Fitting a Nanobody to a Three-Helix Bundle

How can one binding surface suit both oily and charged side chains? This mostly helical site sets an aromatic ring and aliphatic groups beside arginines and acidic residues, and covering a charge costs it water that something must replace. The target is a three-helix bundle dimerization domain-containing protein from an unclassified Amycolatopsis.

Target sequence: MTQQIGMDELTAREEDFGFDALVARLVEEYGEGRRRDIERVVTAERERLSGAEVRSFLPVLAERAARDHLEMTSA

Starting nanobody: QVQLQESGGGLVQAGGSLRVSCAASGRTSSIKDVAWFRQAPGKEREFLAAMLGDRYTFYGDSVRGRFTISRDYAKNSVDLQLDGLRPEDTAVYYCAASTTRIYGLSESDFSYWGQGTQVTVSS

This is the structural model for those sequences.
Amino acid sequence: MTQQIGMDELTAREEDFGFDALVARLVEEYGEGRRRDIERVVTAERERLSGAEVRSFLPVLAERAARDHLEMTSA
Amino acid sequence: QVQLQESGGGLVQAGGSLRVSCAASGRTSSIKDVAWFRQAPGKEREFLAAMLGDRYTFYGDSVRGRFTISRDYAKNSVDLQLDGLRPEDTAVYYCAASTTRIYGLSESDFSYWGQGTQVTVSS
Repeated sequence: MTQQIGMDELTAREEDFGFDALVARLVEEYGEGRRRDIERVVTAERERLSGAEVRSFLPVLAERAARDHLEMTSA
Repeated sequence: QVQLQESGGGLVQAGGSLRVSCAASGRTSSIKDVAWFRQAPGKEREFLAAMLGDRYTFYGDSVRGRFTISRDYAKNSVDLQLDGLRPEDTAVYYCAASTTRIYGLSESDFSYWGQGTQVTVSS
């Protein structure tokens, strides 16, 4: 059986890569000391957006939400 | 209370370029997100690109790498640069705006629409 890797698996890998890249960019910008907070916020946004139809849009939405959170808690 | 006006459409040969612009008037400070869509005859309106606030951009798959959304602060507009145009890009191009943050890229996510500008690409 020649199994095409399911399109769902390929889409999930692409989505994971997009969110991993987002976390990396935010850590670079806000510092390694914020890594856990960044990971928690991004994970929470992924969960909140889990039902969204346009999956490739989610890292951009999560970035906007995460930056708002990080700016509010930077003091 | 927000009015949108597109400009910059026209006739261009395949491989050519155009820049379309979206100027807003009225209560423009209330605008949060802006997007470009297009509609070819007999087809549904297709999402092309979004400018979320001042800095976040997102592109539809069919136009990524060819179209570029940007703000023109001198003209106070949100522009879409159309490069590498093909006959299948022929459509009416619409500017859309939301006064709340969008979470989707469908027509229903935007409350304000321009009348559109025709882009025609000849082979």

Numbering runs sequentially along each chain, without an antibody scheme. The structures are all models, so every effect on binding is a prediction rather than a measurement. Each trial alters the working design, the best so far, in its binding loops, CDR1 to CDR3.

Q: What happens when the binder's phenylalanine 58, in CDR2, changes to lysine?

A: The change is computed to be unfavorable. Phe58 rests against the target's Ser56 and Phe57, and a flexible, charged chain is probably a poor substitute for its ring. The variant has no reliable pose, so Phe58 stays.

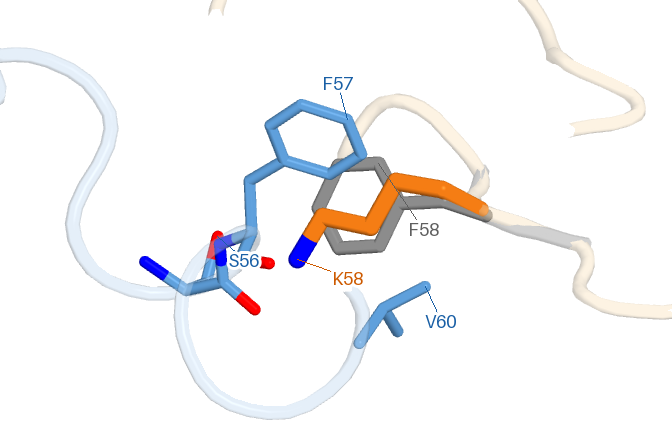
Phenylalanine 58 to lysine, overlaid on the earlier pose by target Ser56, Phe57 and Val60, with the old side chain gray, the new orange and target residues blue. These views use one predicted model apiece and draw its polar contacts as dashes; the text follows the consensus of the predictions, so the two can differ.

Q: How does isoleucine 102 to arginine fare in CDR3?

A: It is computed to be unfavorable and is dropped. Ile102 packs against the target's Phe57 and makes a backbone hydrogen bond to its Arg64. Arginine may bring unwelcome positive charge near Arg64, though the model cannot place this variant with confidence.

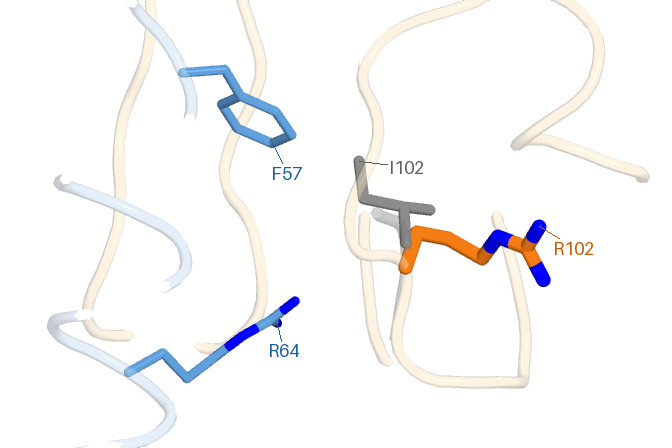
Isoleucine 102 to arginine, overlaid on the earlier pose by target Phe57 and Arg64.

Q: What about glycine 104 to tyrosine, in the same loop?

A: The computed effect is unfavorable. Gly104 only grazes the target's Phe57, and tyrosine yields no trustworthy pose. The loop may lack room for a ring or need glycine's flexibility, and glycine remains.

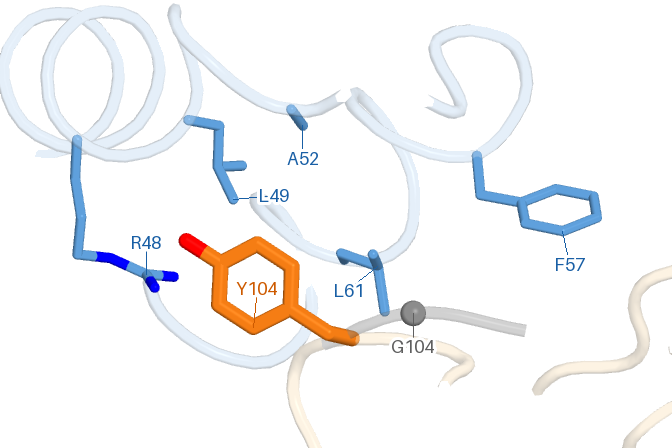
Glycine 104 to tyrosine, with target Arg48, Leu49, Ala52, Phe57 and Leu61.

Q: Suppose leucine 52 changes to tryptophan in CDR2, and arginine 101 to histidine in CDR3?

A: The pair is computed to be about neutral and is not adopted. Trp52 keeps leucine's contact with the target's Arg64 but trades Phe57 for Leu61. His101 still touches Arg64, without arginine's like charge, and hydrogen-bonds to the target's Asp68 in place of a salt bridge.

The pose also shifts. The binder's Tyr56 gives up packing on Glu63, Arg64 and Arg67 for a hydrogen bond to Glu63, while its Phe58 reaches Leu61 and its Tyr103 reaches Arg64. Gains and losses seem to cancel.

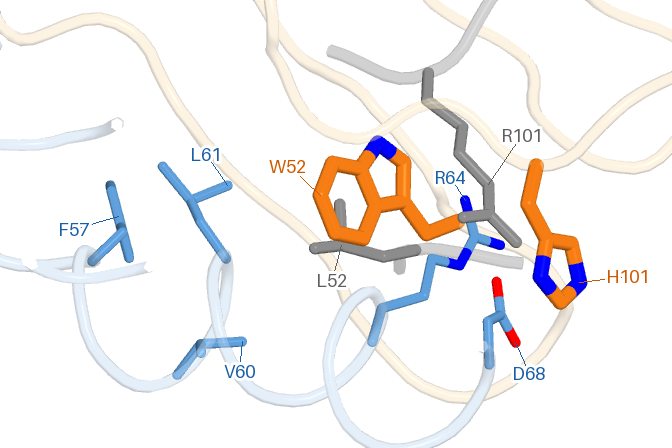
Leucine 52 to tryptophan and arginine 101 to histidine, with target Phe57, Val60, Leu61, Arg64 and Asp68.

Q: What does glycine 53 to valine do in CDR2?

A: This is computed to be unfavorable, so glycine stays. Gly53 just brushes the target's Arg64. A branched side chain might crowd that spot or strain the loop, but the variant's pose is too uncertain to tell.

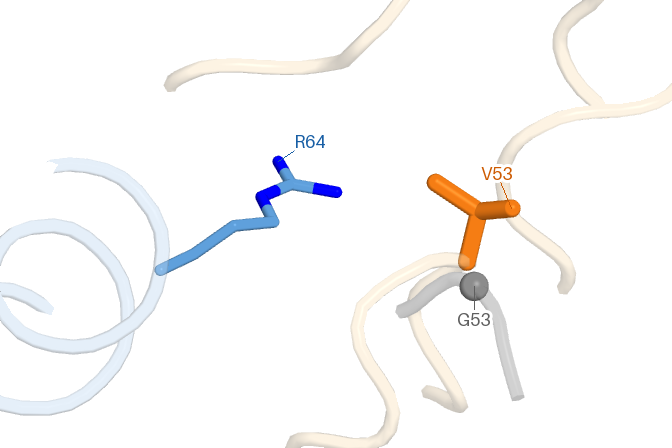
Glycine 53 to valine, overlaid on the earlier pose by target Arg64.

Q: Back in CDR3, what follows from tyrosine 103 to asparagine?

A: The change is computed to be favorable and enters the working design. Tyrosine lies against the target's Leu61, whereas asparagine hydrogen-bonds to Arg48 and packs on Leu49. A small, neutral amide plausibly suits this partly polar spot. The binder's Phe58 also gains contact with the target's Val54.

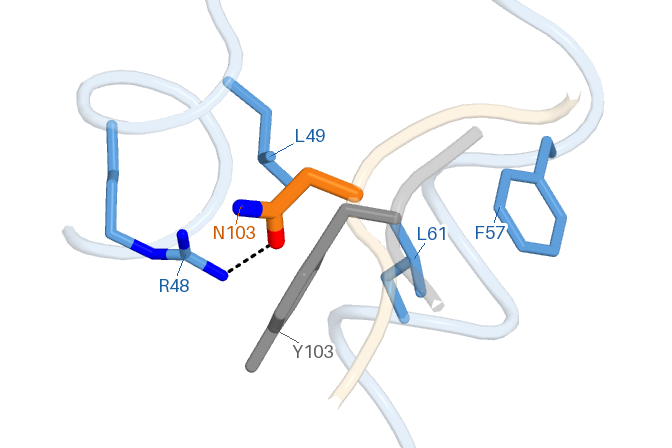
Tyrosine 103 to asparagine, with target Arg48, Leu49, Phe57 and Leu61.

Q: How does leucine 52 to tyrosine turn out?

A: It is computed to be strongly unfavorable, and leucine stays. Leu52 sits against the target's Phe57 and Arg64, while the tyrosine variant finds no dependable pose. Size alone is an incomplete explanation, since the larger tryptophan is tolerated in an earlier pair with a shifted pose.

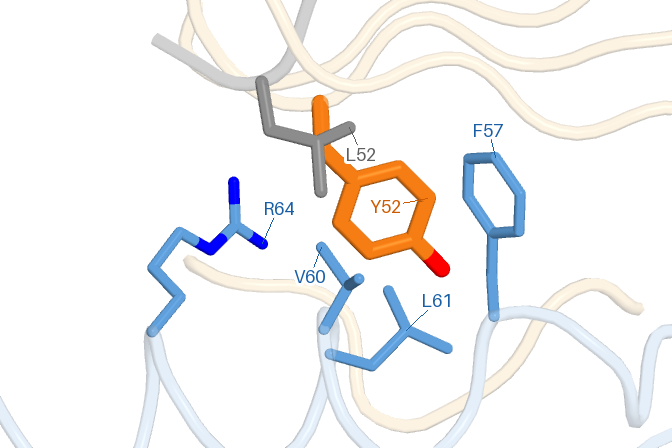
Leucine 52 to tyrosine, with target Phe57, Val60, Leu61 and Arg64.

Q: What if phenylalanine 58 changes to tyrosine, along with arginine 101 to lysine?

A: Together they are computed to be favorable, and both carry forward. Tyr58 still packs on the target's Ser56 and Phe57 and adds a hydrogen bond to Ser56, though contact with Val54 lapses in this model. Lys101 keeps the packing on Arg64 and the salt bridge to Asp68, without arginine's close approach of like charges. Either change could account for the gain.

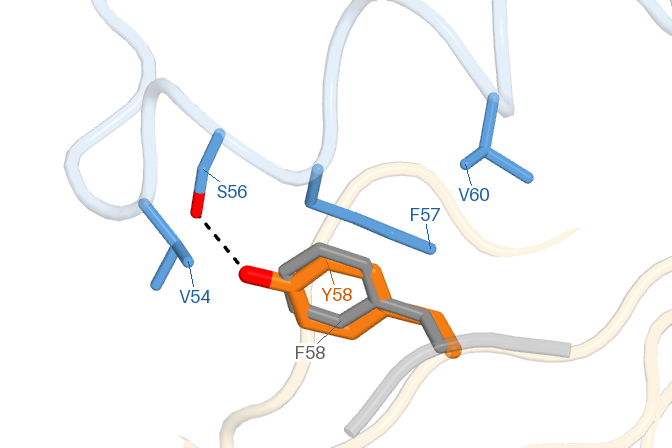
Phenylalanine 58 to tyrosine, with target Val54, Ser56, Phe57 and Val60.

Q: And tyrosine 56 to leucine, in CDR2?

A: The computed result is favorable, and Leu56 joins the working design. Tyrosine spreads over the target's Val60, Glu63, Arg64 and Arg67, while leucine touches only Glu63 and Arg64. The binder's Ile102 regains its backbone hydrogen bond to Arg64, which had lapsed. Perhaps a compact side chain fits the carbon stems of these charged residues more easily.

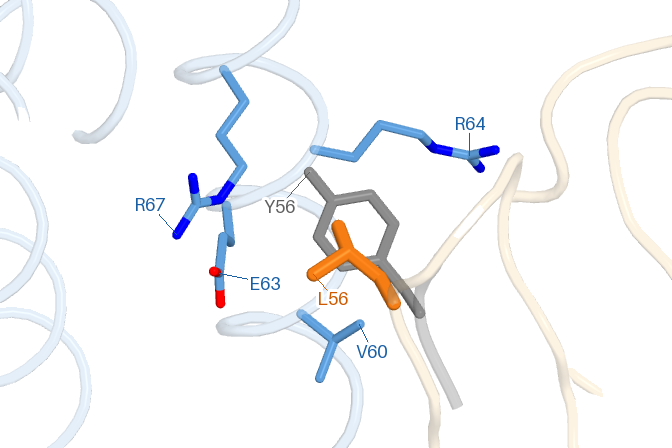
Tyrosine 56 to leucine, with target Val60, Glu63, Arg64 and Arg67.

Q: What comes of changing asparagine 103 to glycine?

A: Removing the side chain is computed to be unfavorable. The hydrogen bond to the target's Arg48 and the packing on Leu49 disappear, leaving faint contact with Phe57 and Leu61. Asparagine stays, and evidently offers more than the mere absence of tyrosine.

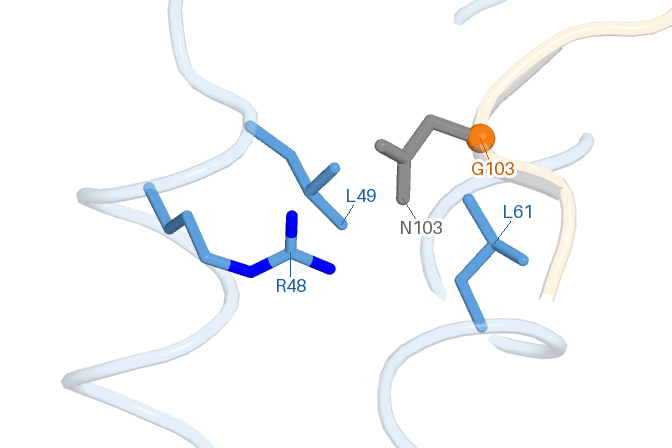
Asparagine 103 to glycine, with target Arg48, Leu49 and Leu61.

Q: How does leucine 56 to phenylalanine compare?

A: Phenylalanine is computed to be unfavorable and is set aside. It keeps the target's Glu63 and Arg64 and adds Arg67, while the binder's Leu105 reaches Val54. The added contacts do not explain the loss, but both rings tried here trail leucine, which suggests that shape matters.

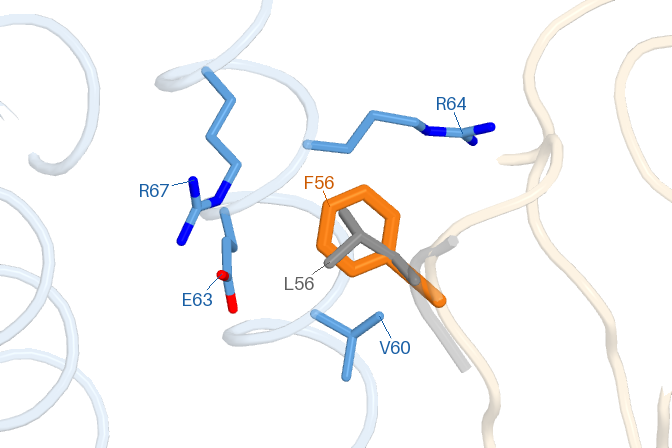
Leucine 56 to phenylalanine, with target Val60, Glu63, Arg64 and Arg67.

Q: What happens with leucine 56 to tyrosine plus isoleucine 102 to valine?

A: This combination is computed to be very unfavorable, and neither change is kept. Tyr56 again extends past the target's Glu63 and Arg64 to Arg67. Val102 still touches Phe57, but the backbone hydrogen bond to Arg64 is gone. Tyrosine already trails leucine, so valine's share of the loss is unknown.

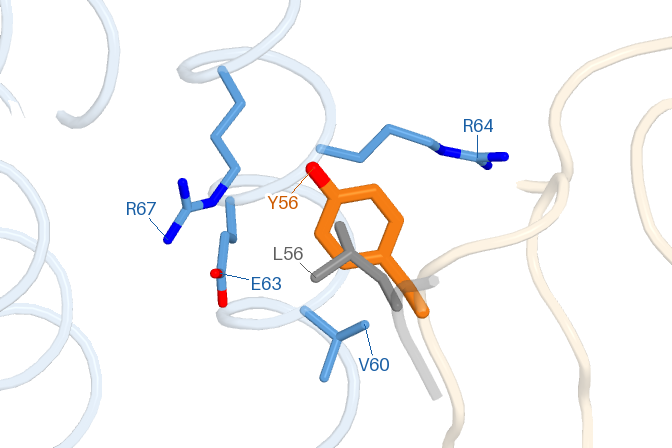
Leucine 56 to tyrosine, with target Val60, Glu63, Arg64 and Arg67.

Q: What about leucine 105 to arginine, in CDR3?

A: It is computed to be unfavorable, so Leu105 remains. Arginine keeps leucine's contact with the target's Phe57 and adds Val54. Both partners are nonpolar, so its charge may lose water without finding a counterion.

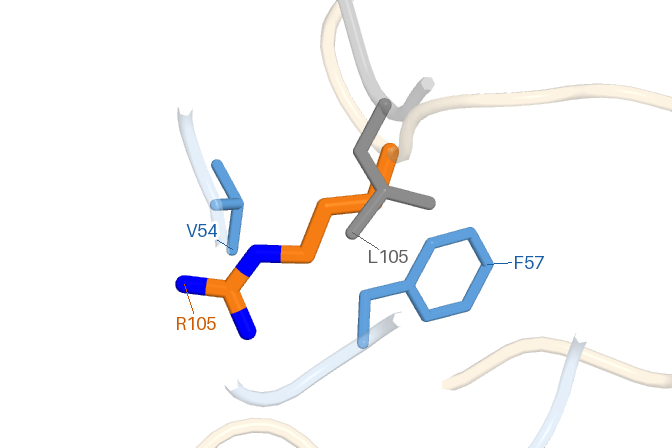
Leucine 105 to arginine, with target Val54 and Phe57.

Q: Suppose tyrosine 58 changes to alanine?

A: The computed effect is strongly unfavorable. In the working design, Tyr58 covers the target's Ser56, Phe57 and Val60 and hydrogen-bonds to Ser56, but alanine reaches only Phe57. The binder's Leu52 and Ile102 also lose Phe57, and its Asn103 loses Leu49. The ring apparently helps seat both loops, and it stays.

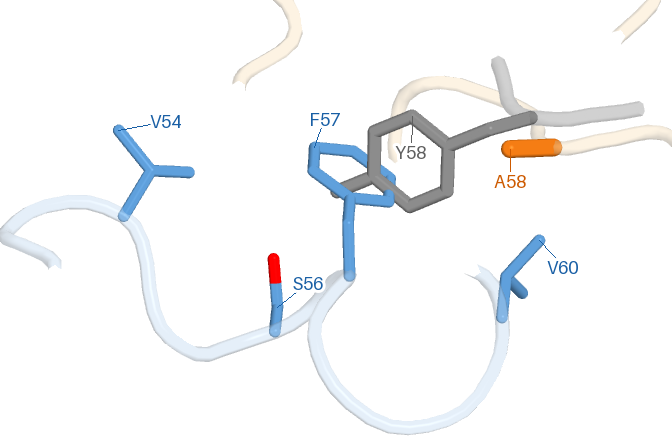
Tyrosine 58 to alanine, with target Val54, Ser56, Phe57 and Val60.

Q: What does leucine 52 to valine bring?

A: Valine is computed to be favorable and enters the working design. It touches the same target residues that leucine now does, Phe57, Val60 and Arg64, so the contacts leave the gain unexplained. The shorter side chain may simply settle more easily.

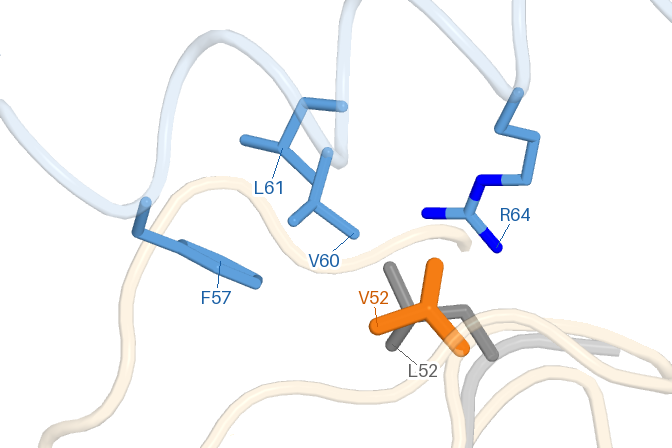
Leucine 52 to valine, with target Phe57, Val60, Leu61 and Arg64.

Q: How does isoleucine 102 to arginine fare in this newer background?

A: Here it is computed to be highly unfavorable, and isoleucine stays. Ile102 now contributes only packing on the target's Phe57. Arg102 loses that and makes a backbone hydrogen bond to Arg64, which seems poor compensation for the nonpolar contact.

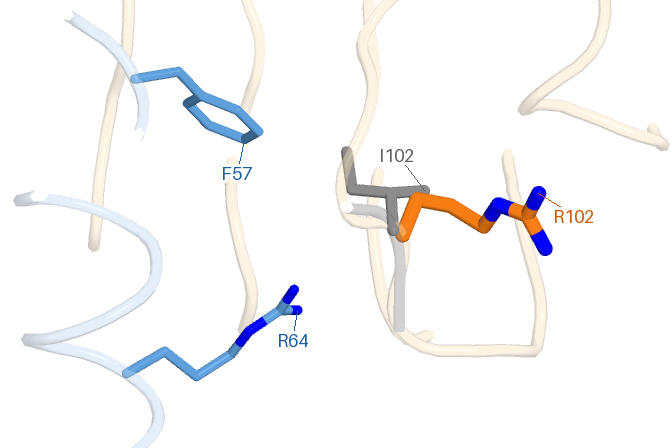
Isoleucine 102 to arginine, with target Phe57 and Arg64.

Q: In CDR1, what follows from aspartate 33 to lysine?

A: Reversing the charge is computed to be strongly unfavorable. Asp33 forms a salt bridge with the target's Arg64, and lysine would presumably turn that attraction into repulsion. No credible pose emerges, and aspartate is retained.

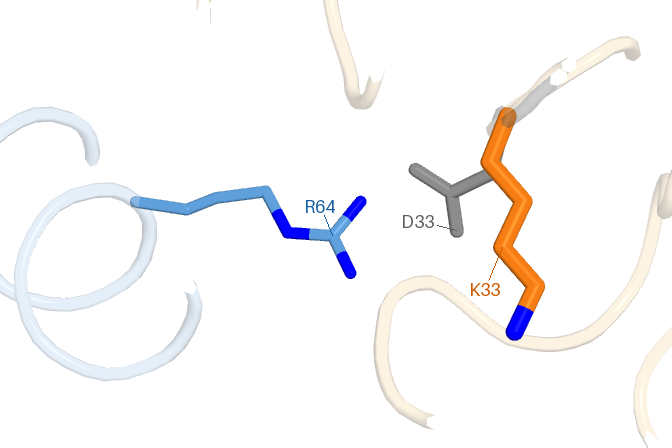
Aspartate 33 to lysine, overlaid on the earlier pose by target Arg64.

Q: What if tyrosine 58 changes to tryptophan, and asparagine 103 to arginine?

A: The pair is computed to be very unfavorable and is discarded. Trp58 packs on the target's Ser56, Phe57 and Val60, but loses the Ser56 hydrogen bond and tyrosine's renewed contact with Val54. Arg103 keeps Leu49 and hydrogen-bonds to the backbone of the target's Arg48, while bringing like charges close. Either change could be responsible.

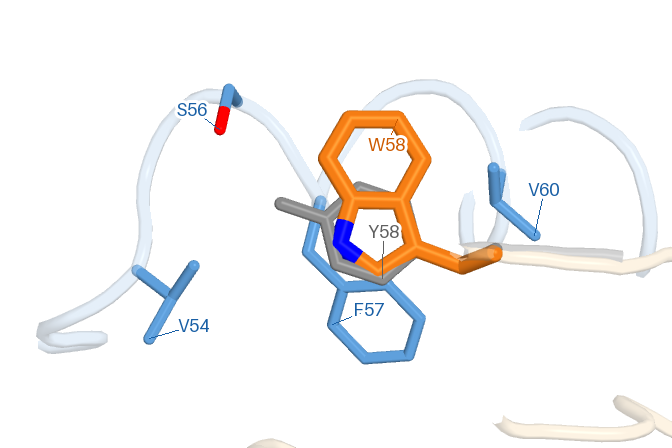
Tyrosine 58 to tryptophan, with target Val54, Ser56, Phe57 and Val60.

The best design overall carries Val52, Leu56, Tyr58, Lys101 and Asn103. It is computed to be far more favorable than the start, with a confidently modeled interface.

Final nanobody: QVQLQESGGGLVQAGGSLRVSCAASGRTSSIKDVAWFRQAPGKEREFLAAMVGDRLTYYGDSVRGRFTISRDYAKNSVDLQLDGLRPEDTAVYYCAASTTKINGLSESDFSYWGQGTQVTVSS

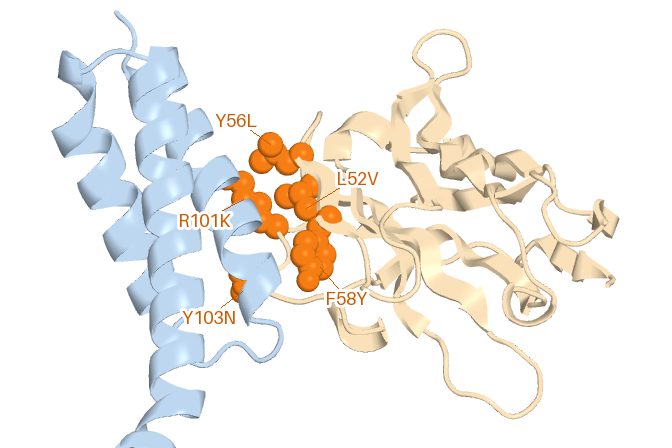
The final complex, with the target pale blue, the binder pale orange and side chains that differ from the start as orange spheres.

So what does this target want? The predictions favor nonpolar cover for its Phe57, supplied by the binder's Val52, Tyr58, Ile102 and Leu105, with Tyr58 also hydrogen-bonding to the target's Ser56. They favor compact aliphatic side chains at binder positions 52 and 56, and a neutral amide at 103 facing the target's Arg48 and Leu49.

Among the charges, the modeled binder pairs Asp33 with the target's Arg64 and Lys101 with its Asp68. The binder's Arg55, never varied, bridges to Glu71 despite lying near Arg67.

The predictions argue against positive charge at binder positions 33, 58, 102 and 105, rings at 56, tyrosine at 52, stripping the side chain from 58 or 103, and the bulkier replacements tried for Gly53 and Gly104. Throughout, suitable shape and chemistry appear to matter more than touching additional residues.